Side-chain swaps in a minibinder against a DUF4439 protein

The surface covered by the binder combined helices, strands and loops, with a hydrophobic patch and several charged side chains around it. It belonged to a DUF4439 domain-containing protein from Actinacidiphila bryophytorum, and the sequence used may represent a single domain.

Target sequence: MDVVPLETAYLFLLAAAEDVSTARDGEDTTDWSAADRAIACVRLNDGVLATAAAELGKGRPVRFDNRPAMGGPAGTGVPTPEAFRENLRLVRESTRRLVALVAAMPDDAATTSLRVTLVAHDGESLVDQQITWGRLVHLWVTDHLPPCTARRTAARHP

Starting binder, 64 residues: VWDLILRVIFRIFLAGDDDDEETEALFDAAERYAEENFEGEEREELMRRLRRLRRHWRRYRRRR

This is the structural model for those sequences.
Amino acid sequence: MDVVPLETAYLFLLAAAEDVSTARDGEDTTDWSAADRAIACVRLNDGVLATAAAELGKGRPVRFDNRPAMGGPAGTGVPTPEAFRENLRLVRESTRRLVALVAAMPDDAATTSLRVTLVAHDGESLVDQQITWGRLVHLWVTDHLPPCTARRTAARHP
Amino acid sequence: VWDLILRVIFRIFLAGDDDDEETEALFDAAERYAEENFEGEEREELMRRLRRLRRHWRRYRRRR
């Protein structure tokens, strides 16, 4: 599949996250809790999408469920610059894996339907329907990743 | 119908919700888009779903 839009969106996100990591090393009085939640949320969502990509590449019935990502930030430990750098490292790894999986897919994989379940933060189901893989990747590029990049900027402002 | 709803969910619920004012503005913009681009029962369904999503988000905001 054409991976360029997905790869490009992640390059912007990773650049913004690297800027946060650098700023934390030099500016330690800012409340970084939003950036910590954002990078952890990206790490967990990458895992959910990469799992779906791997299963789809094997021709298995695929479900996408955002529950692991919605529950992940709860109970996170004390946010530190070191914890942020570790999450950034993990996001780089999961992003490389996800990009490789999508790039290896034939173009017609985009027409494969999967069951998508999306829950609110309280665990209630908001969406439970069939969506094509191509549509899901498009939503990821256009609606999921840009806000993650922008929230890095907002977190730096008191 | 579902295109707008899915976009709102991916923007707000998957990306986190640190800026309450920006999130309220995004819901306002989504409702305005629904009012301007849909009509009849389809518009009413969109408005109902958007209000439900906003209620879910506001509950989370209070609990944090």
């Amino acid at each position: 599949m054409d991976v360029v839009p997905l790869e490009t969106a992640y390059l912007f996100l990773l650049a913004a996250a690297e800027d946060v990591s650098t700023a934390r090393d030099g500016e330690d009085t800012t409340d970084w809790s939003a950036a910590d939640r954002a990078i952890a949320c990206v790490r967990l969502n990458d895992g959910v999408l990469a799992t779906a990509a791997a299963e789809l590449g094997k021709g298995r019935p695929v479900r996408f469920d955002n529950r692991p990502a919605m529950g992940g930030p709860a109970g996170t430990g004390v946010p530190t610059p070191e914890a942020f750098r570790e999450n950034l490292r993990l996001v780089r790894e999961s992003t490389r894996r996800l990009v490789a999986l999508v790039a290896a897919m034939p173009d017609d994989a985009a027409t494969t339907s999967l069951r998508v379940t999306l829950v609110a933060h309280d665990g209630e189901s908001l969406v439970d329907q069939q969506i094509t893989w191509g549509r899901l990747v498009h939503l990821w590029v256009t609606d999921h990743l840009p806000p993650c990049t922008a929230r890095r900027t907002a977190a730096r402002h008191p | 119908v579902w295109d707008l709803i899915l976009r709102v969910i991916f923007r707000i619920f998957l990306a986190g919700d640190d800026d309450d004012e920006e999130t309220e503005a995004l819901f306002d913009a989504a409702e305005r888009y629904a009012e301007e681009n849909f009509e009849g029962e389809e518009r009413e369904e969109l408005m109902r779903r958007l209000r439900r999503l906003r209620r879910h988000w506001r509950r989370y905001r209070r609990r944090r």

All structures and binding effects were computed rather than measured, and may be mistaken. The starting binder met the target mainly through its first and third helices. Each step applied swaps to the running best, initially the starting design, and was judged against it.

Step 1 examined F10->S with R63->A, and the prediction was greatly reduced binding. In the binder's first helix, F10 had nestled against target L118, L136, L139, W140 and D143, whereas R63 in the third helix only grazed target H121 and D122. The variant could not be placed reliably on the target. Trading a large aromatic ring for a small polar group in hydrophobic surroundings was the likelier cause, although neither swap was tested alone.

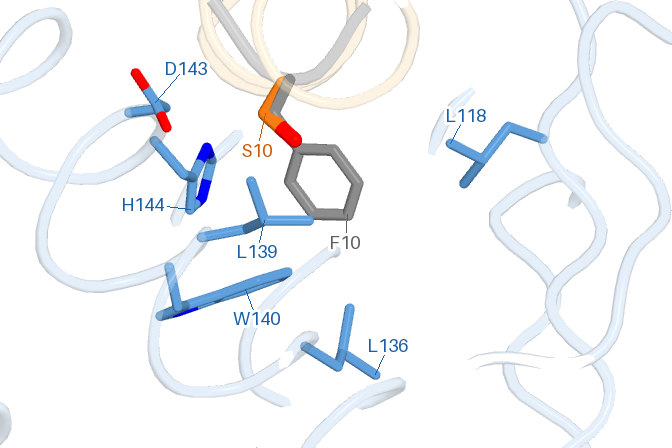
F10->S is shown with the old side chain in gray, the new one in orange, and target L118, L136, L139, W140 and D143 in blue. Here and below, any dashes link polar atoms that lie close in one sampled model; the description keeps to bonds found in a majority of the models.

Where R11->V and Y60->S were made in step 2, predicted affinity fell. Binder R11, in the first helix, had formed a salt bridge with target D143 and lain against P147, while Y60 in the third helix rested on target H121. No dependable pose emerged. Valine lacks the charge and serine the ring, so either loss could have mattered.

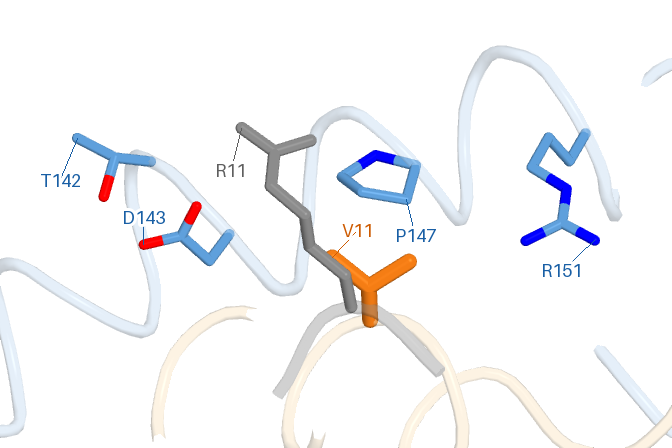
R11->V is shown with target T142, D143, P147 and R151.

In step 3, A15->E with D18->E was computed to be about equivalent to the running best and was not kept. At the end of the first helix, A15 had hydrogen-bonded through its backbone to target R151. E15 instead made salt bridges with target R151 and R152 and touched C41. However, binder loop position 18 lost its faint contact with R151, and binder H56 came away from target L126. These losses, or the cost of stripping water from the charges, may have offset the new pairings.

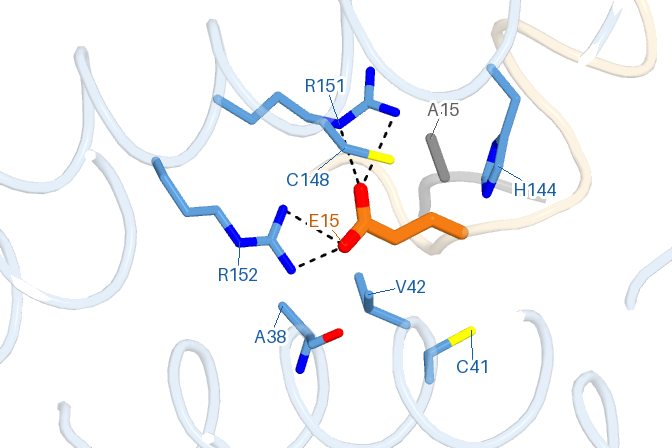
A15->E is shown with target C41, H144, R151 and R152.

Step 4 tested D17->L with R63->S, and the prediction was essentially unchanged binding. In the loop after the first helix, L17 settled against target R151, which D17 had only brushed. S63 gave up the arginine's marginal contacts with target H121 and D122. Both changes appeared peripheral, and neither was retained.

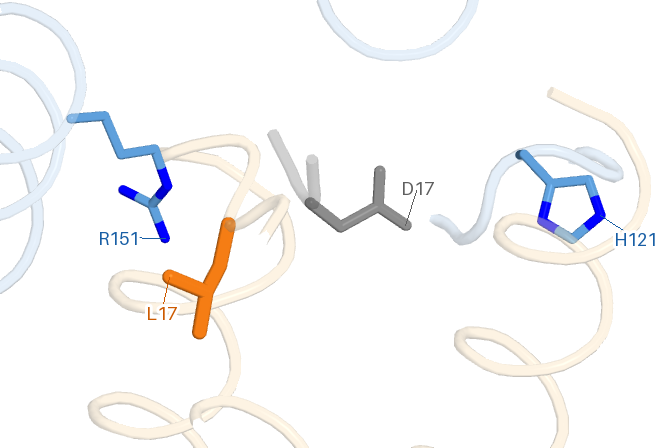
D17->L is shown with target H121 and R151.

With I9->V and G16->N in step 5, modelled affinity was roughly preserved, and the starting design stayed in place. V9 kept the first helix's contacts with target L118 and L126 and added V127, suggesting that a smaller branched hydrophobe sufficed. Loop residue N16, like the glycine, hardly reached the target, and binder A15 lost its backbone bond to target R151.

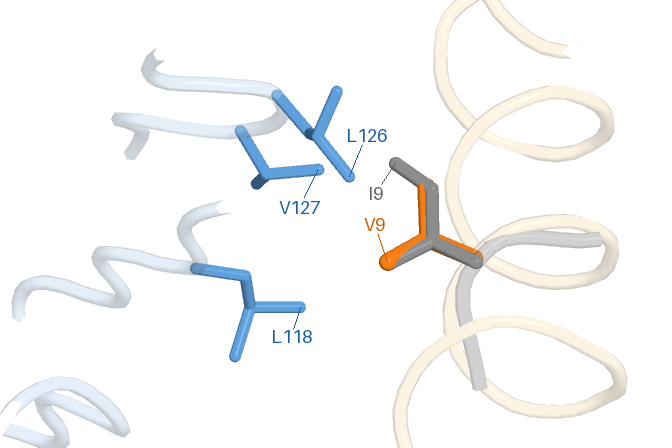
I9->V is shown with target L118, L126 and V127.

In step 6, L6->A with R7->K was predicted to be worse than the running best. Both lay in the first helix, where L6 had fitted against target V127, I131 and L139, and R7 had formed a salt bridge with target D143. The variant's placement was uncertain. Because lysine keeps the positive charge, lost hydrophobic bulk seemed the simpler explanation, though arginine's geometry may also have counted.

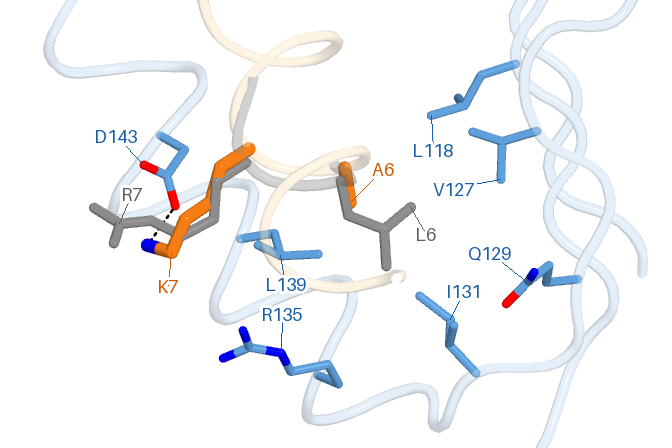
L6->A and R7->K are shown with target V127, I131, L139 and D143.

Step 7 examined W2->A with D17->A, and the prediction was enhanced binding. Near the binder's N-terminus, W2 had leaned on target V127 and Q129, whereas A2 made no lasting contact. Binder V1 gained a backbone hydrogen bond to target Q129, and binder L14 reached target W140. Position 17 still only skimmed target R151. Removing the bulky ring may have let the terminus settle, but the effects were not separated. Both swaps entered the running best.

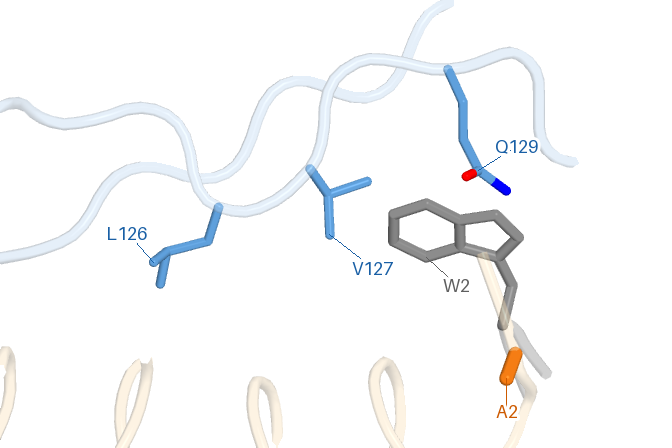
W2->A is shown with target L126, V127 and Q129.

Where A17->F and D18->R were made in step 8, expected affinity declined. F17 reached from the loop to target A38 and C41, while R18 lay against target P147 in place of the aspartate's salt bridge to target R37. Binder F10 lost contact with target D143, and hydrogen bonds from binder R11 and A15 to target T142 and R151, respectively, disappeared. Added bulk and reversed charge in the loop may have disturbed the neighboring helix.

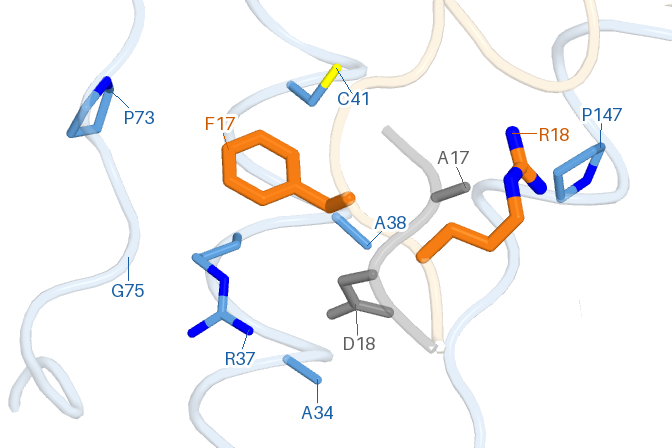
A17->F and D18->R are shown with target R37, A38, C41 and P147.

In step 9, L6->D with Y60->Q was computed to be far worse than the running best, and no trustworthy complex resulted. Aspartate put a charge where leucine had met target V127, I131 and L139, a nonpolar site in which burying it would probably be costly. Glutamine also removed the ring that had rested on target H121.

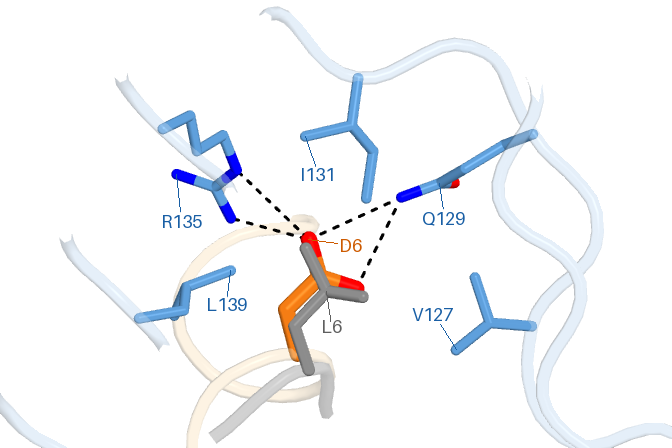
L6->D is shown with target V127, I131, R135 and L139.

Step 10 tested L6->A with R11->I, and the prediction was sharply reduced binding. Alanine again shortened the side chain facing target V127, I131 and L139. Isoleucine could reproduce neither R11's salt bridge to target D143 nor its side-chain hydrogen bond to the backbone of T142. With no reliable pose to inspect, a combined loss of packing and polar anchoring remained an inference.

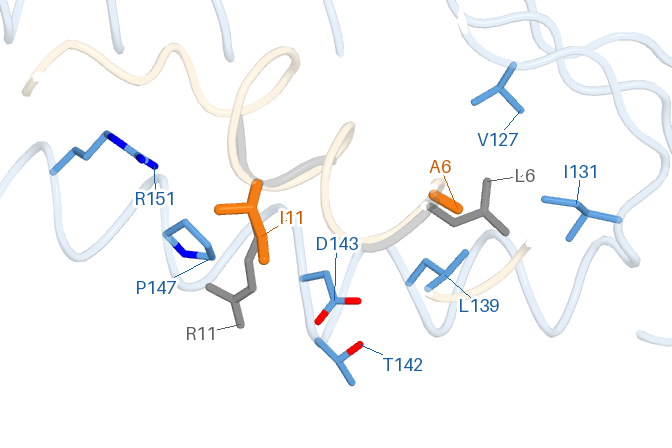
L6->A and R11->I are shown with target V127, I131, L139, T142 and D143.

With D3->N and A17->V in step 11, predicted affinity dropped. Early in the first helix, D3's salt bridge to target R135 became a hydrogen bond from neutral asparagine. V17 only brushed target R37 and R151, and binder H56 lost contact with target A120. Since asparagine nearly matches aspartate in shape, the missing charge was a plausible cause.

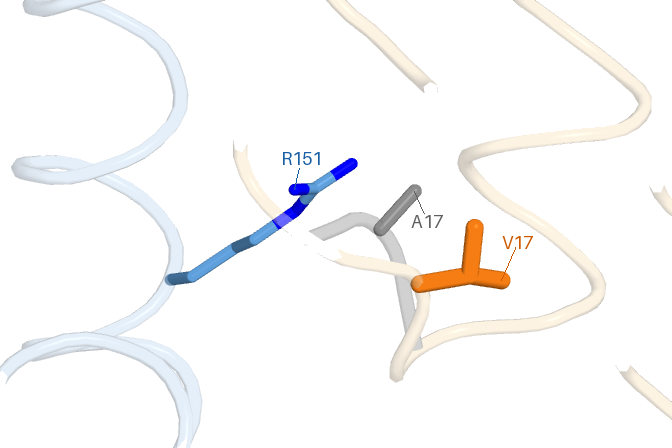
A17->V is shown with target R151.

In step 12, V1->Y with R49->W was modelled as far worse than the running best. Y1 lost the valine's packing and backbone hydrogen bond at target Q129. In the third helix, R49 had hydrogen-bonded to the backbone of target L126, which W49 scarcely reached. Either bulky ring may have fitted poorly, and new packing by binder D3 and I9 on target R135 and V127, respectively, did not compensate.

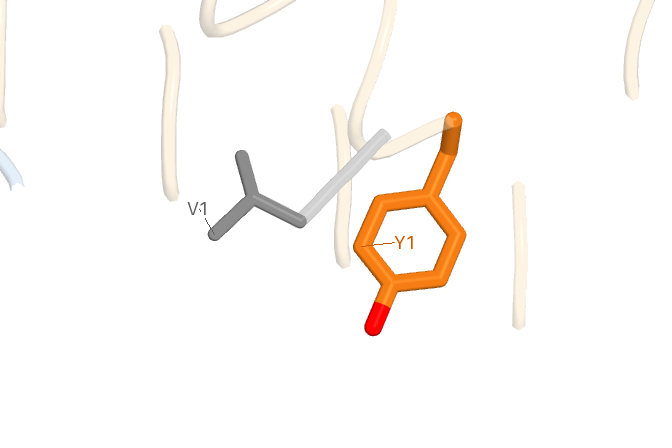
V1->Y is shown with the old binder laid onto the new pose and no target residue near enough to draw.

Step 13 examined R7->E with R59->Q, and the prediction was much weaker binding. E7 found a salt bridge with target R135 but sat close to the like charge of D143, formerly the arginine's partner. In the third helix, Q59 lost the salt bridge to target D122. Binder V1, F13 and D18 also lost interactions with target Q129, A120 and R37, respectively. Repulsion and lost charge pairs probably acted together.

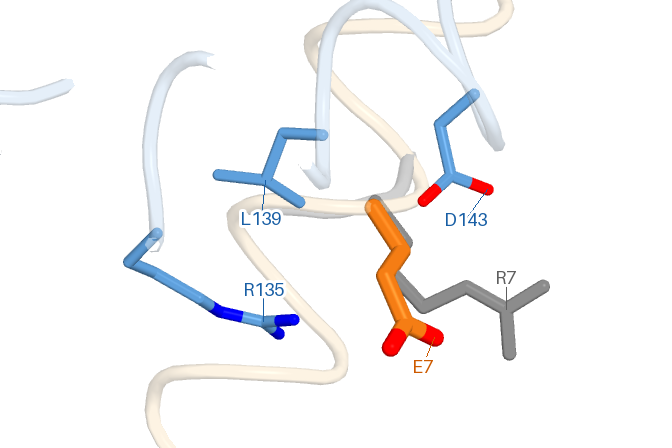
R7->E is shown with target R135, L139 and D143.

Where R7->D and Y60->M were made in step 14, computed affinity fell. D7 likewise paired with target R135 while crowding negatively charged D143, and M60 lay against target A120 and D122 instead of H121. Binder V1, I9 and F13 lost interactions with target Q129, L118 and A120, respectively. Together with step 13, this suggested that an acid suited position 7 poorly, although each had a companion swap.

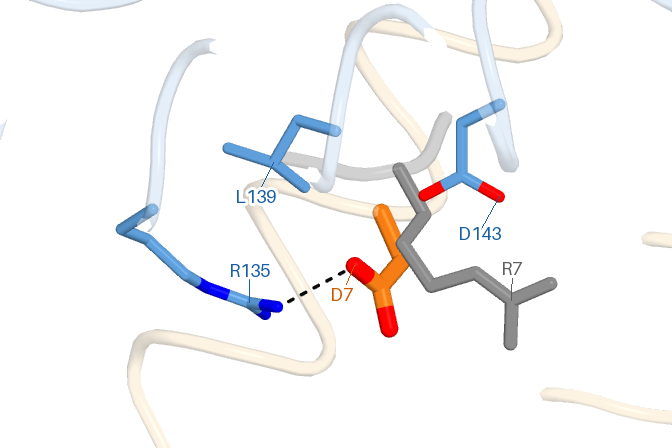
R7->D is shown with target R135, L139 and D143.

In step 15, A15->S with E35->R was predicted to be better than the running best, and both swaps were carried forward. S15 kept the backbone bond to target R151 and added hydrogen bonds to the side chain and backbone of target H144. Position 35, in the binder's second helix, had no persistent target contact before or after. The small hydroxyl offered the more direct explanation, but an indirect effect of the charge reversal could not be excluded.

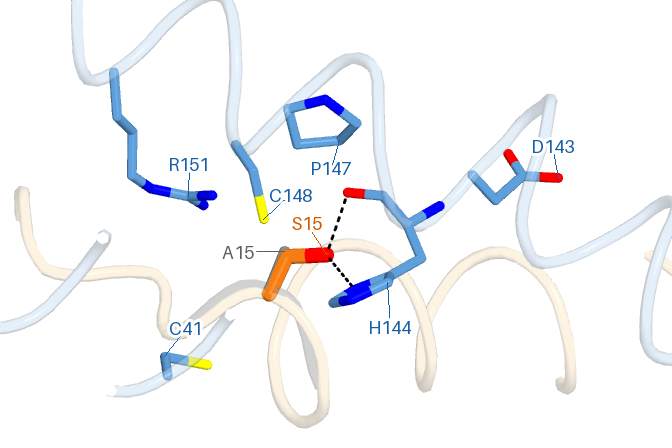
A15->S is shown with target C41, H144, C148 and R151.

Step 16 tested R49->M with R52->N, and the prediction was stronger binding, so both were kept. These third-helix arginines had bonded to the target in earlier models, but by now R49 had no stable contact and R52 only grazed target E124 and S125. Neither replacement engaged the target steadily, so local contacts did not explain the gain. Elsewhere, binder L14 added a backbone hydrogen bond to target H144, and binder H56 recovered a hydrogen bond to target E124 lost in step 15.

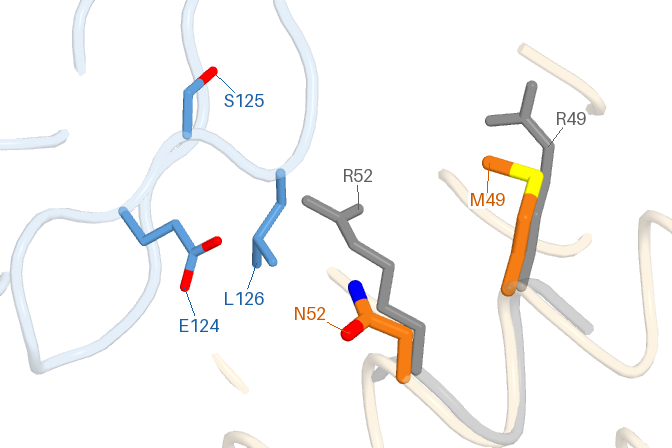
R49->M and R52->N are shown with target E124, S125 and L126.

The best design overall carried W2->A, A15->S, D17->A, E35->R, R49->M and R52->N. It was predicted to be far better than the start, and its interface was modelled with confidence.

Final sequence: VADLILRVIFRIFLSGADDDEETEALFDAAERYARENFEGEEREELMRMLRNLRRHWRRYRRRR

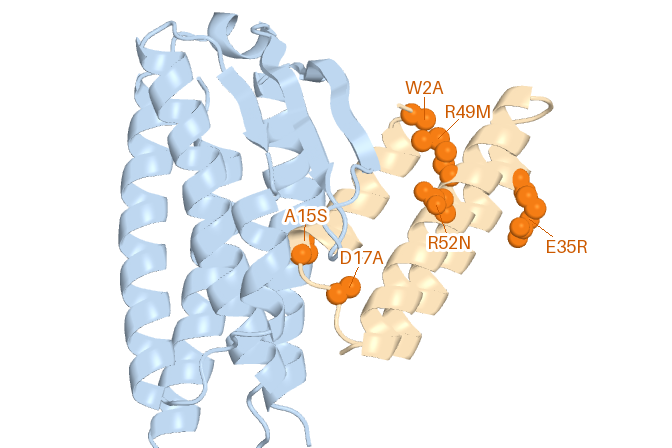
The final complex is shown with the target in pale blue, the binder in pale orange, and side chains that differ from the start as orange spheres.

Against this target, the predictions favored a first helix with a hydrophobic face: leucine at 6, a branched hydrophobe at 9 and phenylalanine at 10, covering target L118, L126, V127, I131, L139 and W140. Around it they favored complementary charges, with binder R7 and R11 at target D143, binder D3 at target R135 and, more tentatively, binder D18 and R59 at target R37 and D122. Serine at 15 suited target H144, and tyrosine at 60 suited target H121. Binder F13, L14, L53 and H56 also lined the interface but were never varied. Because every swap had a partner, these single-position preferences remained inferences. The predictions disfavored designs with small or polar residues at 6 and 10, acids at 7, nonpolar residues at 11, or bulky aromatics at the N-terminus.